Side-chain swaps in a minibinder against a Comamonas STAS domain-containing protein

Target sequence: MTTVDLPPQLDASVAKAQLAALCRALDALPRGSVCRLNAAGVQRFDSAGLALLLACRRHAQAHGKTLHVVQWPAKLQSLAQVYGVLEWLSTPQDKSVAHAAASAV

Starting binder sequence: SSIDKVMEIFKKRYLRKRERRLKKQGASKEALIAVRKRIEEIFEEKKKFLKEILFFQSNGYSKSELKELQKSIFSGLEKEFNQ

Modelled complex:
């Protein structure tokens, strides 16, 4: 399990560069790895930051890895809830895959 | 674009259902105007967000991925307006 600290700024002005950096960090991990993004230090953010995190999640899944966000600042968590993506970003795996595993024979 | 068209159809259908329900509950004309304005604001914000998500993708989203994403993004509408 690997933890990556999210930077203080997670908004439109830096989102493209931050996406590239996070994808490079994910690419360095073995398949089957779990990556936790530590959001405790995030101070400046907007909806583009959430879109960036979703792109990282999708990239991780496409390459056999799981990703979820931990230690949400209250305001960022509220923003993720308002945009309807908090569960997606807080859950390390596709819900359909996790549901199927729970009903194993 | 096709996203704008799909969202406009969805918004119009949602507004029609919500306004009819509020009229049956005895809502004033002023309350109906306020709810319409709020729903229009919510749809614009969520449409903008969906466009932002698609902007950062390296590969296009499949039809099923888009459906699931849209369902999640709009899941809070009923909670806000079913009080």

All complexes here are computed models, so the binding outcomes are predictions rather than measurements.

What is the predicted net effect on binding when the starting binder, the first running best, takes the swaps K46→Y and E52→S?

Prediction: A large net loss. In the binder's second helix, Y46 keeps the hydrogen bond to the target's V82 backbone and adds packing, but S52 gives up glutamate's bond to target S47. Binder E45 also loses its bond to target Y83. Serine may be too short here, though neither swap is tested alone.

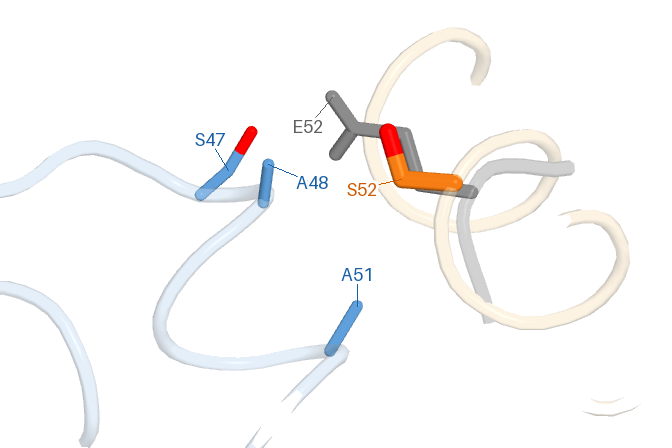
E52→S beside target S47, A48 and A51, with the old side chain gray, the new one orange and target residues blue. Dashes in these pictures mark polar contacts in a single prediction; the discussion ignores those that don't recur across predictions.

Which better describes the modelled F49→M, E68→Y variant: a stronger binder than the running best, or a weaker one?

Prediction: A much weaker one. Binder F49 had rested against target S47, L50, A51, L54, Y83 and V85, and binder E68 against target W88. The variant cannot be placed reliably. Flexible methionine may fill that largely nonpolar patch less well than a flat ring.

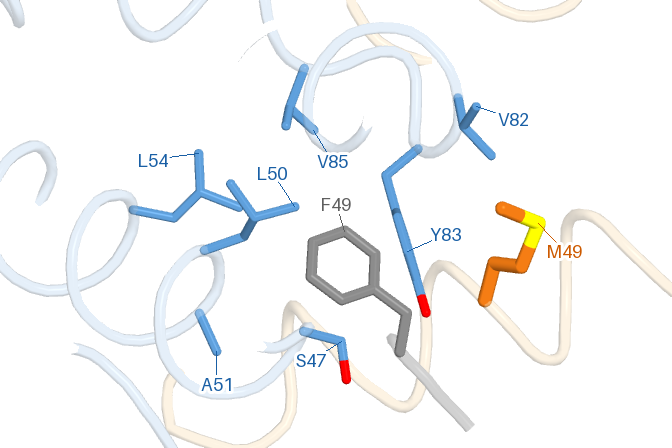
F49→M among target L50, A51, L54, Y83 and V85.

Is the K48→N, Q57→S variant expected to retain less affinity than the running best?

Prediction: No, it holds more. Binder position 48 makes no lasting contact either way, loop position 57 only grazes target R58, and binder E45 loses its hydrogen bond to target Y83. The contacts do not explain the gain. Both swaps enter the running best.

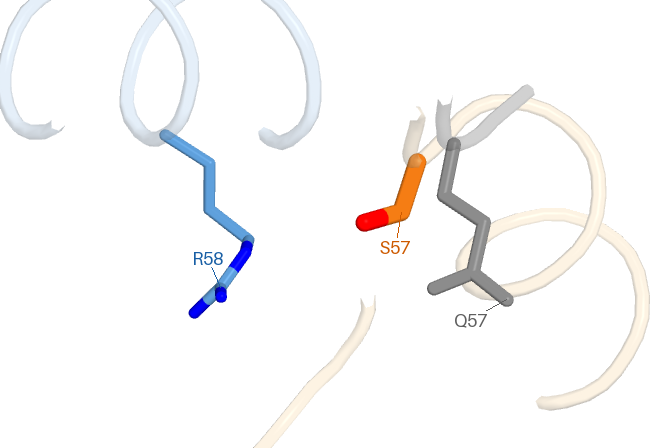
Q57→S near target R58.

I'm deciding whether to order the F49→K, E52→N, F56→L, E68→D variant. Is it predicted to bind better or worse than the running best?

Prediction: Worse; binding drops sharply. No dependable bound arrangement emerges. Binder F56 had lain against target A15, K16, L19 and A51. Losing that ring while putting a charge at the nonpolar site of binder F49 is plausibly costly.

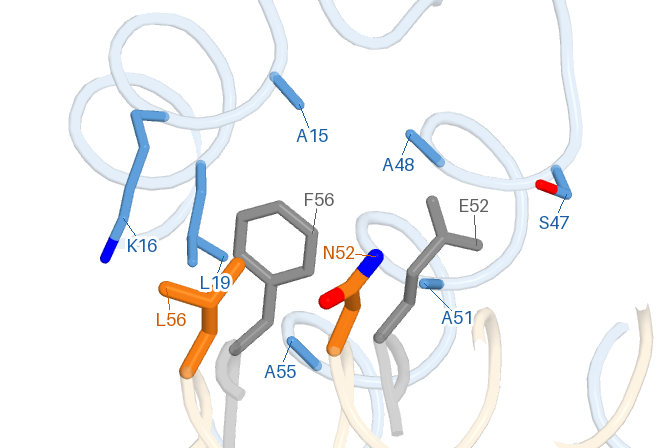
F56→L and E52→N, overlaid on the earlier pose, with target A15, K16, L19 and S47.

What net effect on binding is computed for E52→Q, F55→H, F56→K and L69→I together?

Prediction: A large net loss. The binder's placement becomes uncertain. Its F55 and F56 had both touched target K16, so lysine at 56 may trade nonpolar packing for repulsion between like charges. The other swaps could contribute too.

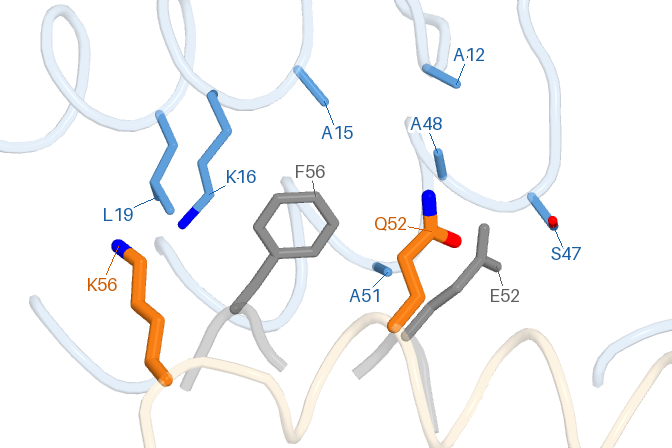
F56→K and E52→Q, overlaid on the earlier pose, with target K16, L19, S47 and A48.

Is the E45→A, L69→F variant modelled as a stronger binder than the running best, or a weaker one?

Prediction: A weaker one. Binder position 45 only brushes target Y83 before and after. In the third helix, F69 keeps leucine's contact with target W88 and also reaches target L54. The contacts leave the loss unexplained: touching more of the target need not help.

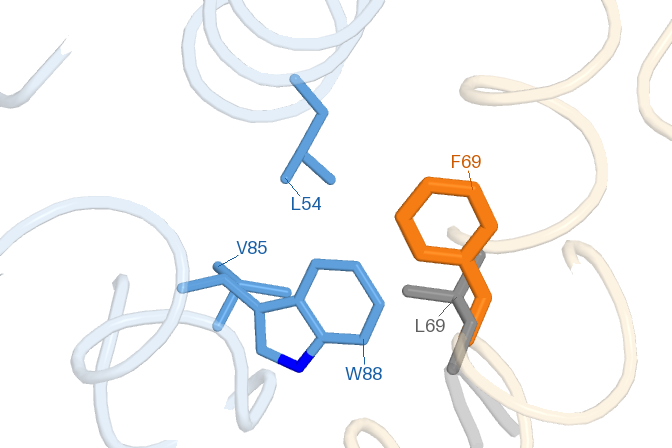
L69→F beside target L54, V85 and W88.

Does the F49→R, I53→T variant retain less predicted affinity than the running best?

Prediction: Yes, far less. Binder F49 and I53, a helical turn apart, had shared target A51, with I53 also against target L54. The model finds no trustworthy fit, perhaps because burying polar groups there strips their water without supplying enough new partners.

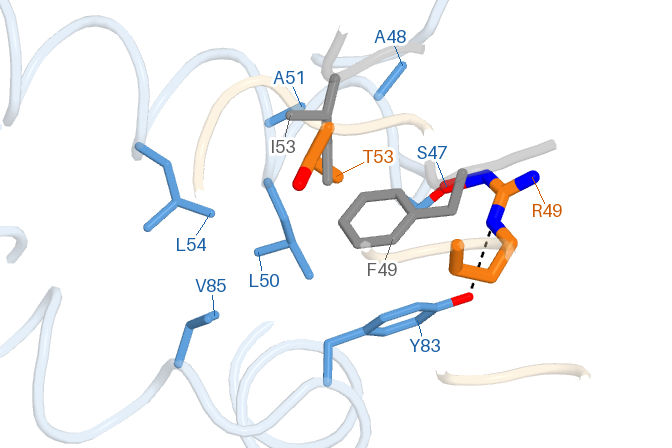
F49→R and I53→T facing target L50, A51, L54 and Y83.

If I order the F56→Y, S57→D, E68→M, S72→Q variant, should I expect better or worse binding than the running best?

Prediction: Neither, it's about the same. Binder Y56 exchanges target L19 for A48, D57 forms a salt bridge with target R58, and Q72 keeps its hydrogen bond to target W88 while adding one to the target's G84 backbone. Binder M68 leaves W88 for target A101. Gains and losses may cancel, and none of these swaps is kept.

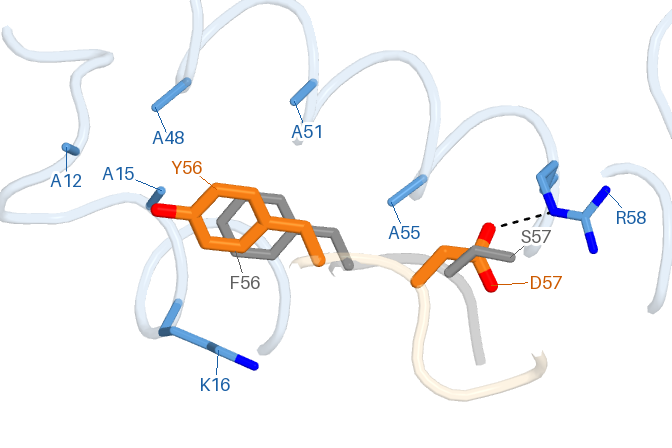
F56→Y and S57→D with target A15, K16, A48 and R58.

What is the expected net effect on binding of F49→H with F56→E?

Prediction: A large net loss. The variant has no well-defined position on the target. Both binder rings had covered mostly nonpolar surface around target A51, which probably suits neither polar histidine nor charged glutamate.

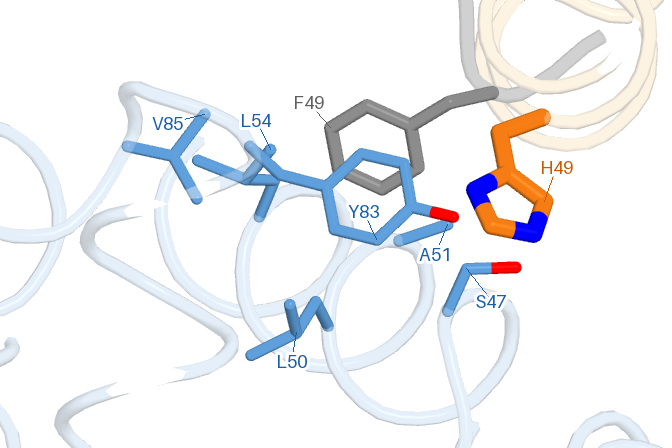
F49→H, overlaid on the earlier pose, among target L50, A51, Y83 and V85.

Which better describes the computed F49→H, E52→K, F56→W, L69→H variant: stronger than the running best, or weaker?

Prediction: Much weaker. These swaps alter both binder rings around target A51, reverse the charge beside target S47 and put a polar group by target W88. With no reliable complex to inspect, the blame cannot be divided.

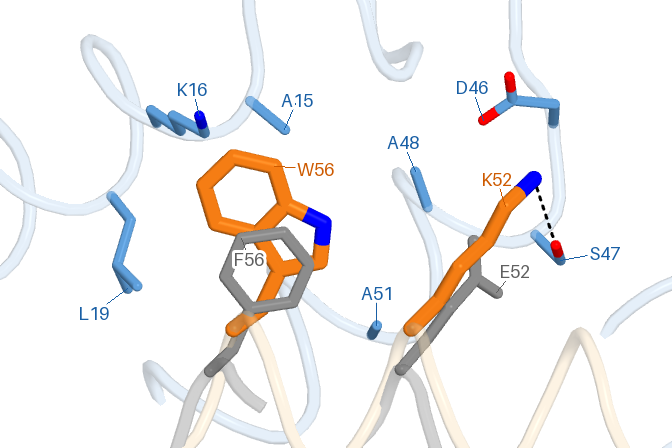
F56→W and E52→K near target K16, L19, D46 and S47.

Is the F49→R, I73→V variant predicted to retain less affinity than the running best?

Prediction: Yes, far less. Its docking is uncertain. Binder I73 had only skimmed target V82 through V85, whereas F49 was well seated, so a charge facing target L50 and V85 seems the likelier cause.

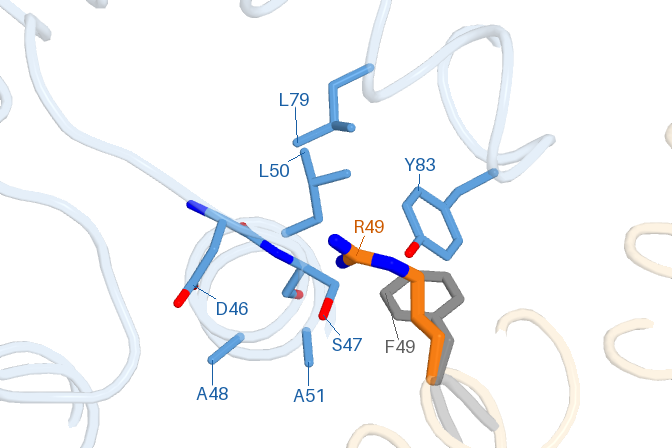
F49→R, overlaid on the earlier pose, with target S47, L50, A51 and Y83.

I'm considering the F49→Y, I53→F variant. Is it expected to bind better or worse than the running best?

Prediction: Worse; binding falls steeply. No convincing complex forms in the model. Both swaps add bulk where the binder met target A51, and tyrosine brings a hydroxyl that needs a partner. Crowding is a reasonable guess.

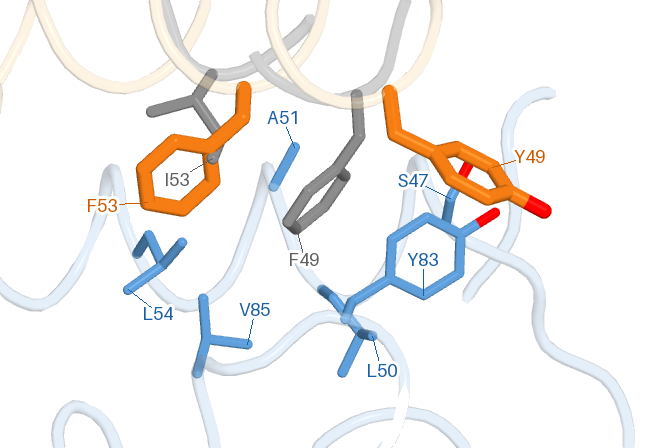
F49→Y and I53→F, overlaid on the earlier pose, with target A51, L54 and Y83.

What is the modelled net effect on binding when the running best takes G60→A and Y61→W?

Prediction: A net gain. In the binder's loop, A60 preserves the backbone hydrogen bond to target R58. Where Y61 met only R58, W61 also lies against target L54 and W88. Meanwhile binder F56 gains target L52, and F55 leaves target K16. The broader ring plausibly helps by covering more nonpolar surface, though alanine may contribute. Both swaps are carried forward.

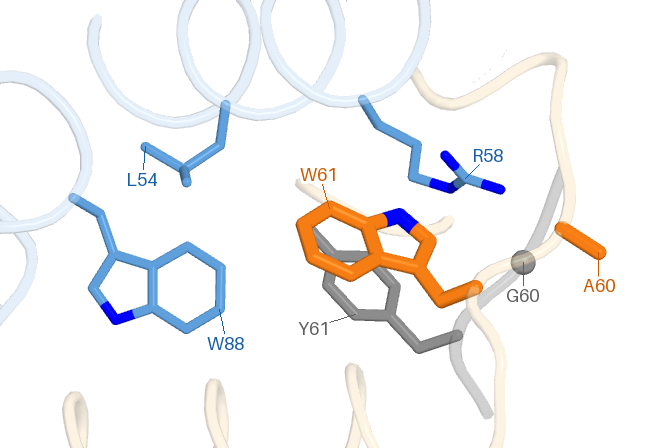
Y61→W and G60→A beside target L54, R58 and W88.

Is the I53→V, S72→E variant predicted to be a stronger binder than the running best, or a weaker one?

Prediction: A much weaker one. Binder V53 still meets target A51 and L54, but E72 lacks serine's hydrogen bond to target W88. Binder F56 also parts from target L52, and N59 from target A62. An unpaired charge against the W88 ring may be the problem.

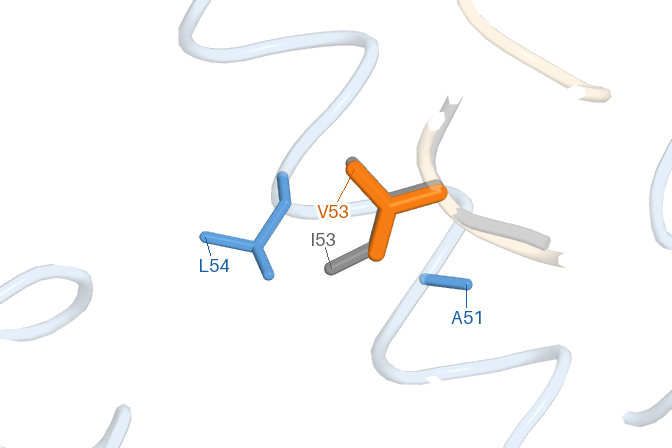
I53→V facing target A51 and L54.

Does the I53→Y, N59→K, A60→R, E68→D variant retain less computed affinity than the running best?

Prediction: Yes, far less. The model cannot settle on a placement. Tyrosine may overfill the space by target A51 and L54, while binder positions 59 and 60, which both contacted target R58, now carry positive charges that could repel it.

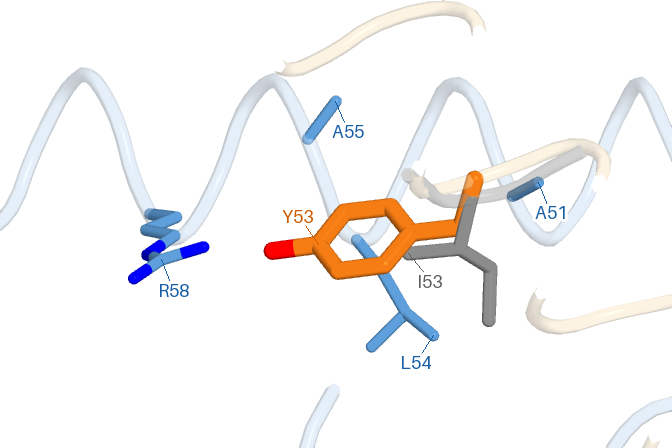
I53→Y near target A51, L54, A55 and R58.

Before I order the K46→D, W61→R variant, is it predicted to bind better or worse than the running best?

Prediction: Worse, by a wide margin. Its bound geometry is unresolved. Aspartate probably cannot replace lysine as a hydrogen bond donor to the target's V82 backbone, and arginine puts a positive charge where tryptophan lay against target R58.

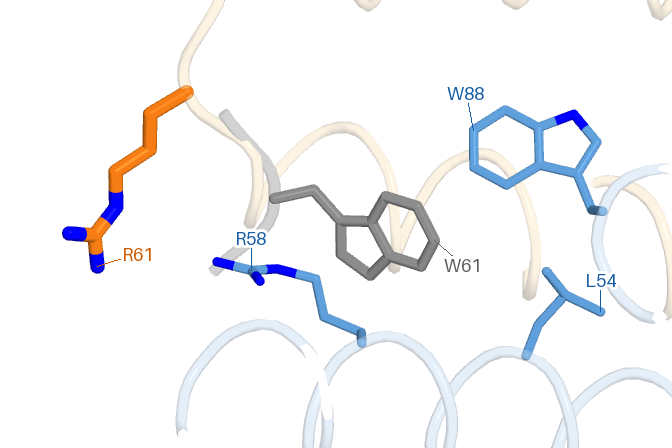
W61→R, overlaid on the earlier pose, with target L54, R58 and W88.

What net effect on binding is predicted for R38→K, I53→V, E80→Q and F81→V together?

Prediction: A net gain. Binder V53 keeps target A51 and L54, Q80 just grazes target V82, and positions 38 and 81 make no lasting contact, so the contacts offer no clear cause. All these swaps join the running best. Valine's presence here suggests that S72→E was the liability in their earlier pairing.

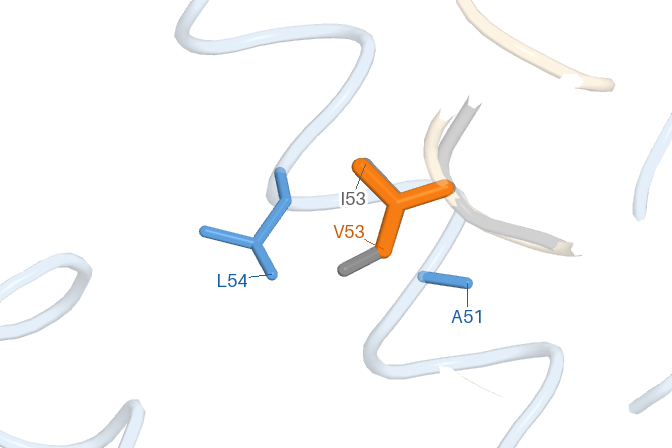
I53→V alongside target A51 and L54.

Which better describes the modelled I33→K, E65→D variant: a stronger binder than the running best, or a weaker one?

Prediction: Neither; it binds about equally. Binder position 33 has no steady partner on the target. The shorter D65 loses the salt bridge to target R58 and the hydrogen bond to target Q61, which suggests that these links are dispensable. Neither swap is kept.

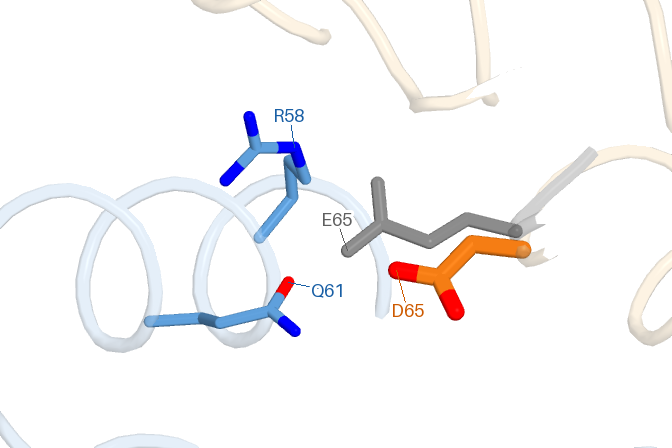
E65→D near target R58 and Q61.

The overall best design carries R38→K, K48→N, I53→V, Q57→S, G60→A, Y61→W, E80→Q and F81→V, and is predicted to bind far better than the start.

Final binder sequence: SSIDKVMEIFKKRYLRKRERRLKKQGASKEALIAVRKKIEEIFEEKKNFLKEVLFFSSNAWSKSELKELQKSIFSGLEKQVNQ

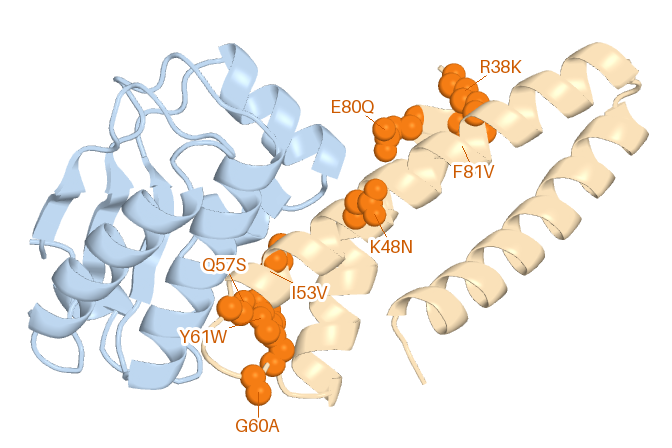
The final complex, with the target pale blue, the binder pale orange and side chains that differ from the start as orange spheres.

What does this target want from a binder? Since swaps always came in groups, preferences at single positions are inferences. The predictions favor a nonpolar stripe along the binder's second helix: phenylalanine at 49 against target L50, Y83 and V85, valine or isoleucine at 53 against target A51 and L54, and phenylalanine, or perhaps tyrosine, at 56 by target A15. Flanking it, binder K46 and E52 supply hydrogen bonds to the target's V82 backbone and S47.

They also favor binder A60 and W61 beside target R58, with binder W61, E68 and L69 around target W88 and a neutral hydrogen bonding residue at 72. They disfavor replacing binder F49 or E52, bulky rings at 53, charges at 56 or 72, and positive side chains in the loop facing target R58.